Student: The target is serine acetyltransferase from Actinomycetota, possibly just one domain of it: MPTDRSDLKSLLAADRAANRDSGKGRLVTAAFRLTAAARDRGDGGSLGRVATLVYRLGIDWVLGIDLPPETRVGPGLAIFHGTGLVVHPTTVIGSDVMLRHGITLGAAGDGRTGDEGTGPRIGDRVTIGAGAIVLGPITVGDDAVIGAGAVVVDDVPDGAVVVGNPARVVRIRERLR

The starting design is a 72-residue minibinder: SKERRKEFKKYVRIAREAQKAGDEKRFRGALRTLGLKFFGLSEKRFEEHDKDINFNNAEKVEILLQLIDLFA

Predicted complex (target, then binder):
């Protein structure tokens, strides 16, 4: 979806607030939003290609964070540490999601030609713990908590806390606010 | 280092001033220094991406400069 200048400023502000305690998170999310904006609009995308190169050199190669700029991500993305984060570009991430380091959001495909699969759909206000692996065209419901090191291969209900490999629901949190 | 960071910021400022002045040659020279010296691009790779820069698209040029400045 195209991002105009007013949306860009709003996204940058939301992300900055979400990362007030994470300098690396502020850098990564700002670079992500600026790169996505540079790739926007159908003018041939030539400045988008230059921005993508800068982004991959600075973020992917230097920081070890693979968050493709075409990934659909709602406002308020928080990244703590981030190193080892790998996100499949078809992943959809909602608003106010918190990601730690070593997380894989991937497709369940085997990597064979033409069968890459689709990444997960992550709802709003989801927290994903360090080292978690979320695979396949599954939905992680709003307000869910993915425990550190969890391997999630099935849908996660709204408000559910899941842990383990394979991940299982250990409780469902009530959200009345 | 502080000296390298100051030099990086200097070239970002040069690029911004050149853009505002409509000075395409100076703008591309600053980007060349940034690409070669600070982002480690070869001459060939810089020239390939330099062709992708539409100097007249002021909005996107400003976004690119904001992105580059993040890495100071």
């Amino acid at each position: 979806m195209p991002t105009d200048r007013s949306d860009l400023k709003s996204l940058l502000a939301a992300d900055r607030a979400a990362n007030r305690d994470s300098g690396k998170g502020r850098l990564v999310t700002a670079a992500f939003r600026l790169t996505a904006a540079a790739r926007d609009r159908g003018d041939g995308g030539s400045l988008g290609r230059v921005a993508t190169l800068v982004y991959r050199l600075g973020i992917d190669w230097v920081l070890g964070i693979d968050l493709p700029p075409e990934t659909r991500v709602g406002p308020g993305l928080a990244i703590f540490h981030g190193t080892g984060l790998v996100v499949h570009p078809t992943t959809v991430i909602g608003s106010d999601v918190m990601l730690r380091h070593g997380i894989t959001l991937g497709a369940a495909g085997d990597g064979r030609t033409g069968d890459e699969g689709t990444g997960p759909r992550i709802g709003d206000r989801v927290t994903i713990g360090a080292g978690a692996i979320v695979l396949g065209p599954i939905t992680v419901g709003d307000d869910a908590v993915i425990g550190a090191g969890a391997v999630v291969v099935d849908d996660v209900p709204d408000g559910a806390v899941v842990v383990g490999n394979p991940a299982r629901v250990v409780r469902i949190r009530e959200r009345l606010r | 280092s502080k000296e390298r960071r100051k030099e990086f910021k200097k070239y970002v400022r040069i690029a911004r001033e050149a853009q505002k002045a409509g000075d395409e040659k100076r703008f591309r020279g600053a980007l060349r220094t940034l690409g070669l010296k600070f982002f480690g691009l070869s001459e060939k790779r810089f020239e390939e991406h330099d062709k992708d820069i539409n100097f007249n698209n002021a909005e996107k040029v400003e976004i690119l400069l904001q992105l580059i400045d993040l890495f100071a």

Where do they meet?

Tutor: On a largely helical, hydrophobic surface of the target that includes Leu34, Leu47, Val50 and Val54, with charged residues such as Arg5, Arg41, Asp43 and Arg49 nearby. The binder's fourth helix supplies most of the contact. Every structure and effect on binding described here is computed, not measured. Each design is compared with the best so far, the template.

Student: What happens with methionine in place of Leu67?

Tutor: Leu67, in the fourth helix, nestles among the target's Ala31, Leu34, Ala51 and Val54. The design ranks far worse, and no reliable binding pose emerges. The longer, more flexible methionine may fit this hollow less well than a compact leucine.

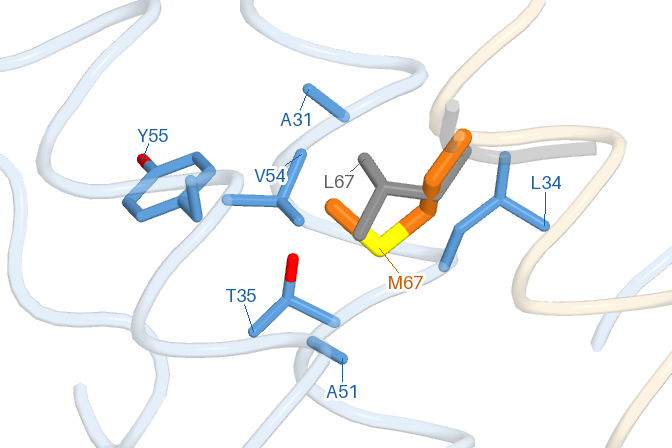
Methionine (orange) in place of Leu67 (gray), with target residues including Ala31, Leu34, Ala51 and Val54 in blue. Each close-up shows one of several predicted models, with close polar atoms joined by dashes; only those that persist from model to model count as bonds in the text.

Student: And aspartate in place of Ile53?

Tutor: That loop isoleucine rests against the target's Leu47. The substitution is computed to be strongly unfavorable, and the binder cannot be placed with confidence. A charge is probably costly against such a nonpolar surface.

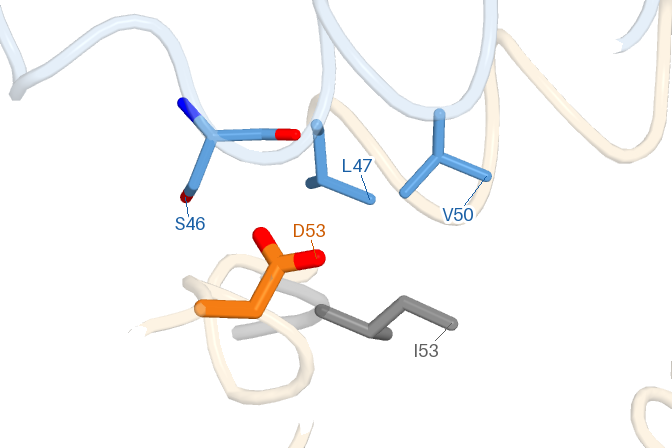
Aspartate in place of Ile53, overlaid on the template's pose, with target Ser46, Leu47 and Val50.

Student: What about aspartate in place of Lys60?

Tutor: Lys60, in the fourth helix, hydrogen-bonds to the target's backbone at Ala38 and touches its Leu47. This design ranks better and becomes the template. Asp60 keeps the Leu47 contact, and both it and the binder's Glu59 form salt bridges with target Arg41, which plausibly outweighs having the target's negative Asp43 nearby. Among other adjustments, binder Ile53 shifts from target Leu47 to Val50.

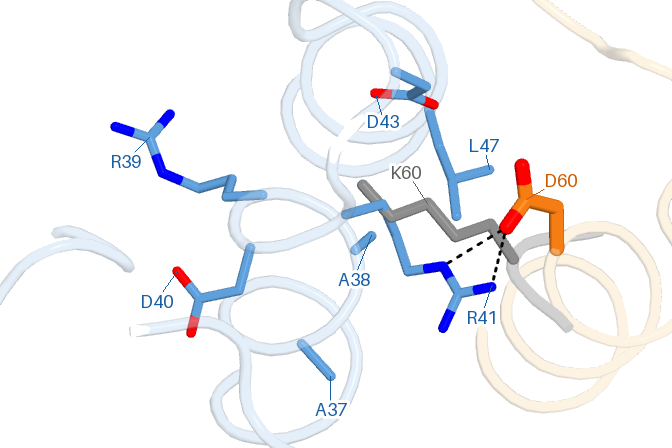
Aspartate in place of Lys60, with target residues including Ala38, Arg41, Asp43 and Leu47.

Student: How does tyrosine in place of Leu70 fare?

Tutor: Near the end of the fourth helix, Leu70 meets the target's Leu27, Ala30, Ala31 and Leu34. Tyrosine ranks far worse, leaving no trustworthy pose. Its ring and hydroxyl may be too bulky for such a close approach between helices.

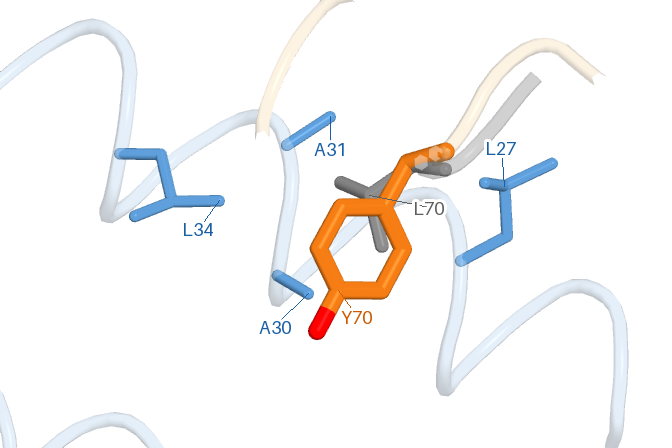
Tyrosine in place of Leu70, with target Leu27, Ala30, Ala31 and Leu34.

Student: And serine in place of Asp60?

Tutor: Asp60 pairs with the target's Arg41 and lies against its Leu47. Serine is computed to be highly unfavorable. It still touches Leu47 but cannot make the salt bridge, which is the likely cost.

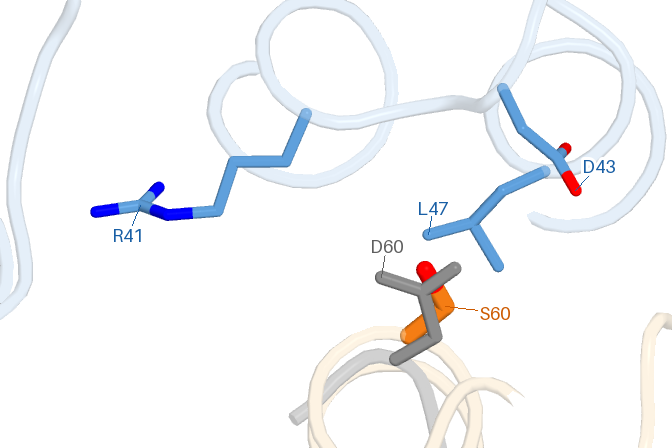
Serine in place of Asp60, with target Arg41, Asp43 and Leu47.

Student: What of tyrosine in place of Phe39, together with lysine in place of Glu59?

Tutor: Phe39, in the second helix, covers the target's Val54 and Leu57, while Glu59, in the fourth, pairs with its Arg41. The combination ranks far worse. Tyr39 retains only Leu57, and Lys59 finds no lasting partner. The added hydroxyl, the reversed charge near an arginine, or both could be responsible.

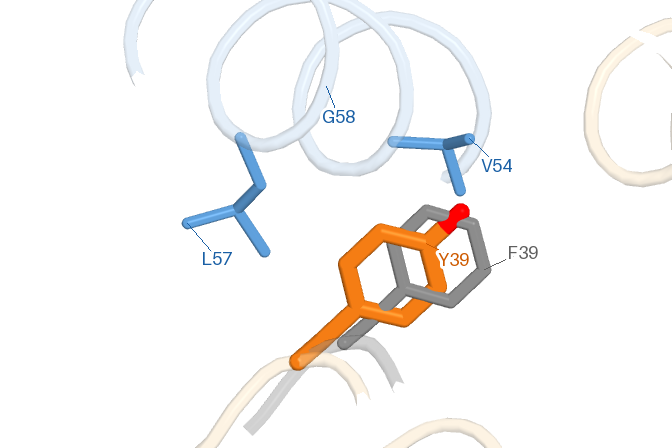
Tyrosine in place of Phe39, with target Val54, Leu57 and Gly58.

Student: What does glutamine in place of Phe71 do?

Tutor: Phe71, at the end of the fourth helix, spans the target's Leu27, Val54, Gly58 and Ile59. The design ranks worse. Glutamine reaches only Val54, and the binder's Ile63 and Leu70 also lose some packing. A polar amide seems a poor replacement for a broad hydrophobic ring.

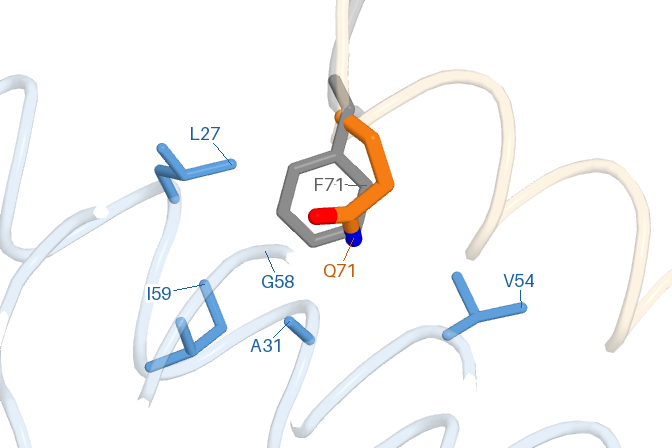
Glutamine in place of Phe71, with target Leu27, Ala31, Val54, Gly58 and Ile59.

Student: And leucine in place of Phe71?

Tutor: This removes the same ring from the same patch, and is computed to be strongly unfavorable. Leucine keeps the target's Val54, Gly58 and Ile59 but misses its Leu27, as glutamine does. The ring's reach and shape may therefore matter, though the contacts don't explain why leucine suffers more than glutamine.

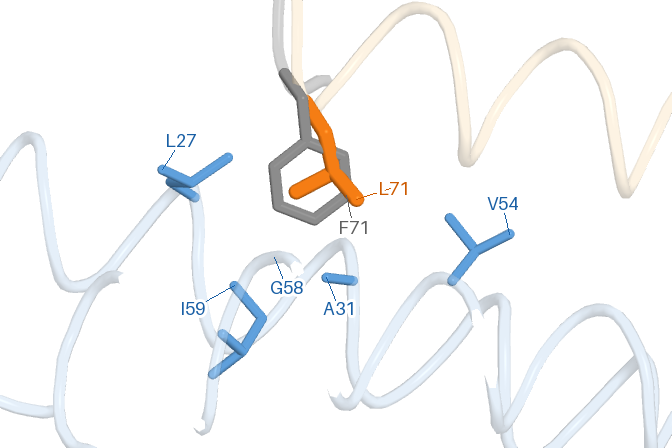
Leucine in place of Phe71, with target Leu27, Ala31, Val54, Gly58 and Ile59.

Student: How about leucine in place of Ile53?

Tutor: In the template, Ile53 leans on the target's Val50. Leucine ranks worse. It touches Val50 too, but binder Asp52 loses that contact, and packing shifts along the fourth helix. Perhaps isoleucine's branching close to the backbone suits this loop.

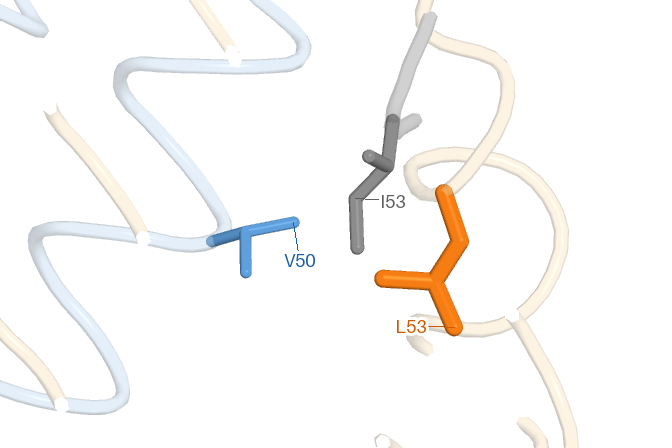
Leucine in place of Ile53, with target Val50.

Student: What comes of asparagine in place of His49?

Tutor: His49, in the third helix, lies against the target's Val50 and Leu53. The substitution is computed to be favorable, so it joins Asp60 in the template. Asn49 touches only Leu53. A smaller side chain may be easier to accommodate, but the contacts offer no clear reason for the gain.

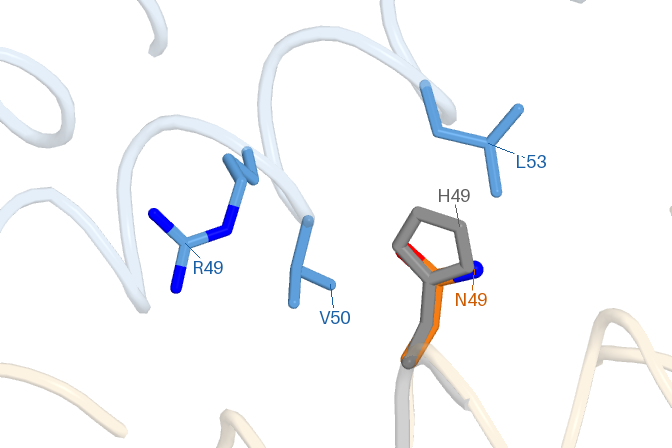
Asparagine in place of His49, with target Arg49, Val50 and Leu53.

Student: And glutamate in place of Arg45, with asparagine in place of Asp52?

Tutor: Both sit in the third helix. Arg45 touches target Leu53, while Asp52 touches target Ser46 and forms a salt bridge with target Arg49. The design ranks about the same, and the template stays. Glu45 makes no persistent contact, and Asn52 keeps only Ser46. That salt bridge appears dispensable, unless the two substitutions offset each other.

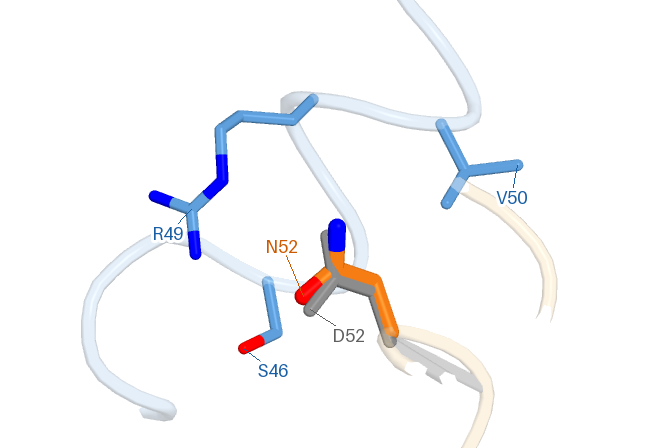
Asparagine in place of Asp52, with target Ser46, Arg49 and Val50.

Student: What about leucine in place of Asp52, plus methionine in place of Gln66?

Tutor: Asp52 again starts beside the target's Ser46 and Arg49, and Gln66, in the fourth helix, rests on its Leu34. This design ranks better, and both substitutions enter the template. Leu52 gives up the salt bridge but contacts target Ser46 and Val50, Met66 stays on Leu34, and binder Asn49 moves from target Leu53 to Val50. Both new side chains plausibly suit their nonpolar partners, though neither can be credited alone.

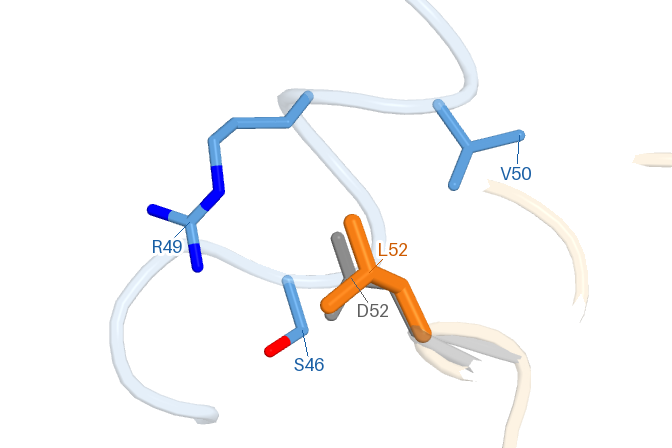
Leucine in place of Asp52, with target Ser46, Arg49 and Val50.

Student: How does methionine in place of Asp60 do?

Tutor: Asp60 still bridges to the target's Arg41, close to its Asp43 and Leu47. With methionine the design ranks far worse. Only the Leu47 contact remains, and binder Ile63 loses touch with Arg41. Relief from the neighboring negative charge apparently cannot repay the lost salt bridge.

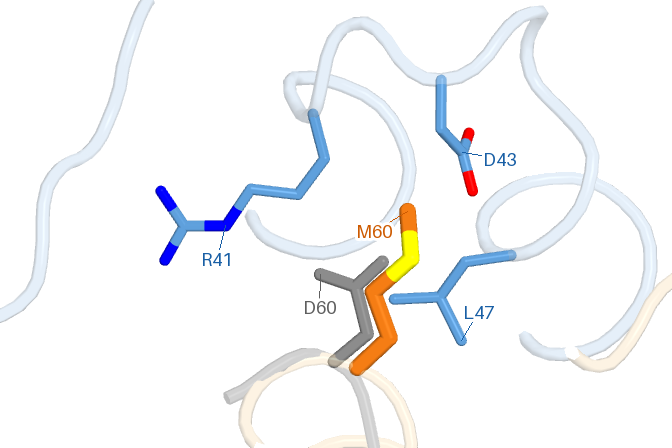
Methionine in place of Asp60, with target Arg41, Asp43 and Leu47.

Student: And leucine in place of Phe39, alongside alanine in place of Asp60?

Tutor: Phe39 sits on the target's Val54 and Leu57, and Asp60 engages its Arg41 and Leu47. The pair is computed to be very unfavorable. Leu39 merely grazes Leu57, while Ala60 keeps Leu47 without the salt bridge. The other substitutions at 60 suggest that alanine could suffice for the drop, so the share due to Leu39 is unknown.

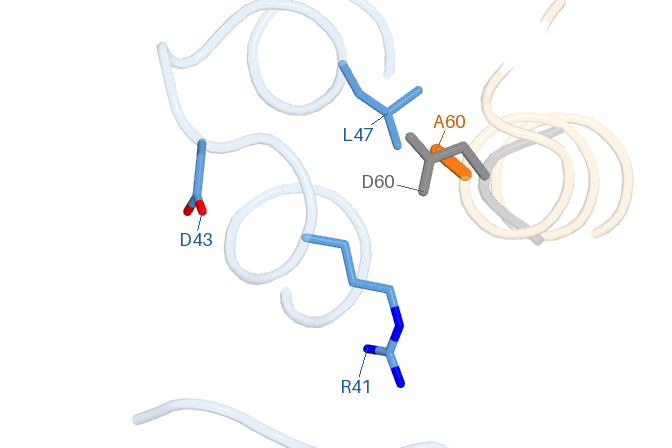
Alanine in place of Asp60, with target Arg41, Asp43 and Leu47.

Student: What happens with glutamate in place of Asp60?

Tutor: This lengthens the partner of target Arg41 by one carbon and preserves its charge. It ranks far worse. Glu60 touches target Leu47 but forms no salt bridge, suggesting that the carboxylate has to sit at aspartate's distance from the backbone.

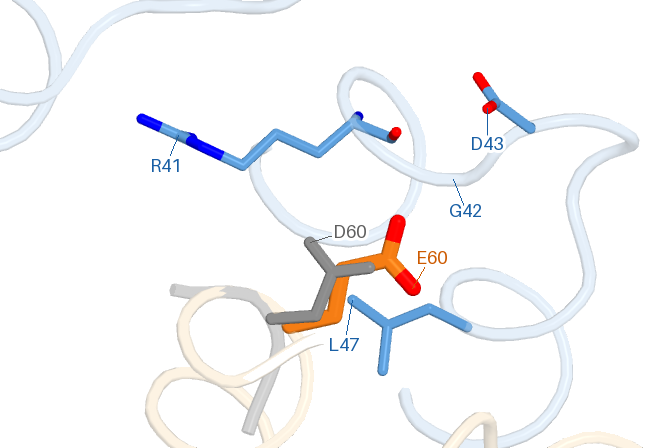
Glutamate in place of Asp60, with target Arg41, Gly42, Asp43 and Leu47.

Student: And tyrosine in place of Glu62?

Tutor: Glu62, in the fourth helix, has no consistent contact with the target. The substitution is computed to be unfavorable. Tyrosine lies against target Arg5, binder Glu59 switches its salt bridge from target Arg41 to Arg5, and binder Ile63 also leaves Arg41. The new contacts may come at the expense of more useful ones.

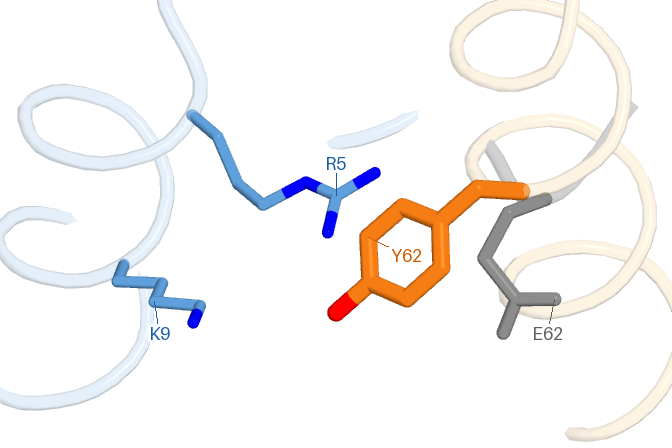
Tyrosine in place of Glu62, with target Arg5 and Lys9.

Student: What about aspartate in place of Ile63?

Tutor: Ile63, in the same helix, fits against the target's Ala38 and Arg41. The design ranks far worse, even though Asp63 forms salt bridges with target Arg5 and Arg41. The Ala38 contact disappears, and binder Leu70 loses target Leu27. The charge pairs probably cannot make up for lost packing and the cost of stripping water from a carboxylate.

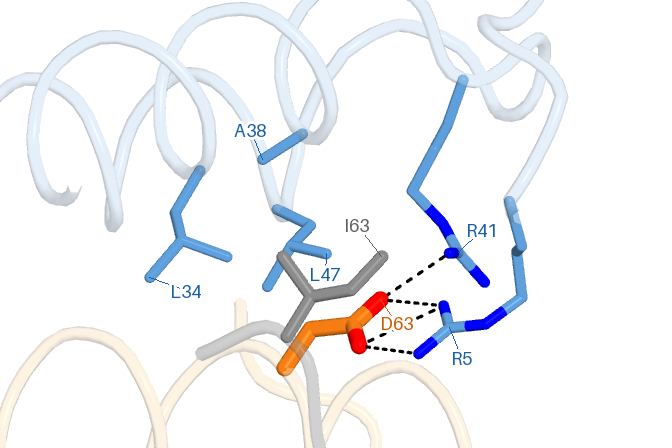
Aspartate in place of Ile63, with target Arg5, Leu34, Ala38, Arg41 and Leu47.

Student: And leucine in place of Arg45, with tyrosine in place of Leu67?

Tutor: Arg45 touches the target's Leu53, and Leu67 sits among its Ala31, Leu34, Ala51 and Val54. Together the substitutions are computed to be strongly unfavorable, with no dependable pose. Crowding by tyrosine is a reasonable suspicion, since methionine also fares badly there, but its effect cannot be separated from that of Leu45.

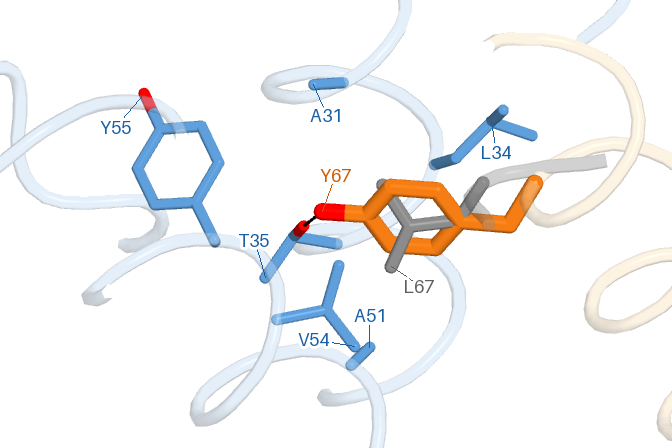
Tyrosine in place of Leu67, with target residues including Ala31, Leu34, Ala51 and Val54.

Student: Which design is best overall?

Tutor: The one with asparagine in place of His49, leucine in place of Asp52, aspartate in place of Lys60 and methionine in place of Gln66. It ranks far better than the start, and its interface is predicted with confidence.

Its sequence is: SKERRKEFKKYVRIAREAQKAGDEKRFRGALRTLGLKFFGLSEKRFEENDKLINFNNAEDVEILLMLIDLFA

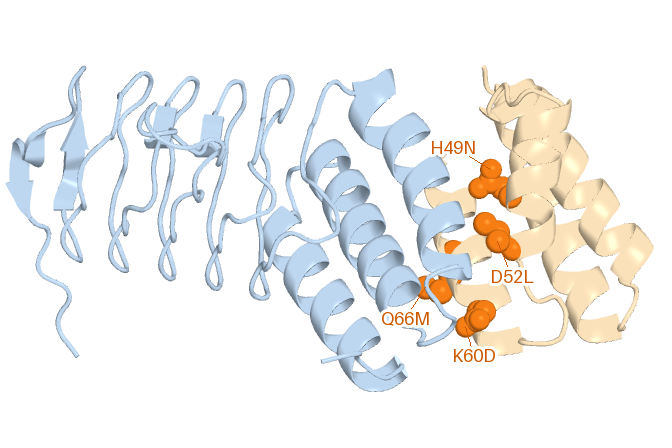
The whole final complex, with the target pale blue, the binder pale orange and the side chains that differ from the start as orange spheres.

Student: So what does this target want from a binder?

Tutor: The predictions favor a closely fitted hydrophobic face on the fourth helix: Ile63 against target Ala38, Leu67 and Leu70 around target Ala31 and Leu34, and Phe71 reaching from target Leu27 to Ile59. The binder's Phe39 and Ile53 extend that face over the target's Val54, Leu57 and Val50.

They also favor aspartate specifically at 60, paired with target Arg41 and accompanied by binder Glu59. Asparagine is preferred to histidine at binder position 49, and the nonpolar Leu52 and Met66 are favored as a pair.

They disfavor longer or bulkier side chains at 67 and 70, losing the ring at 71, aspartate at 53 or 63, and changes that draw the binder away from target Arg41. Even conservative substitutions, such as leucine in place of Ile53 or glutamate in place of Asp60, are predicted to cost something, so shape and reach appear to matter along with chemical class.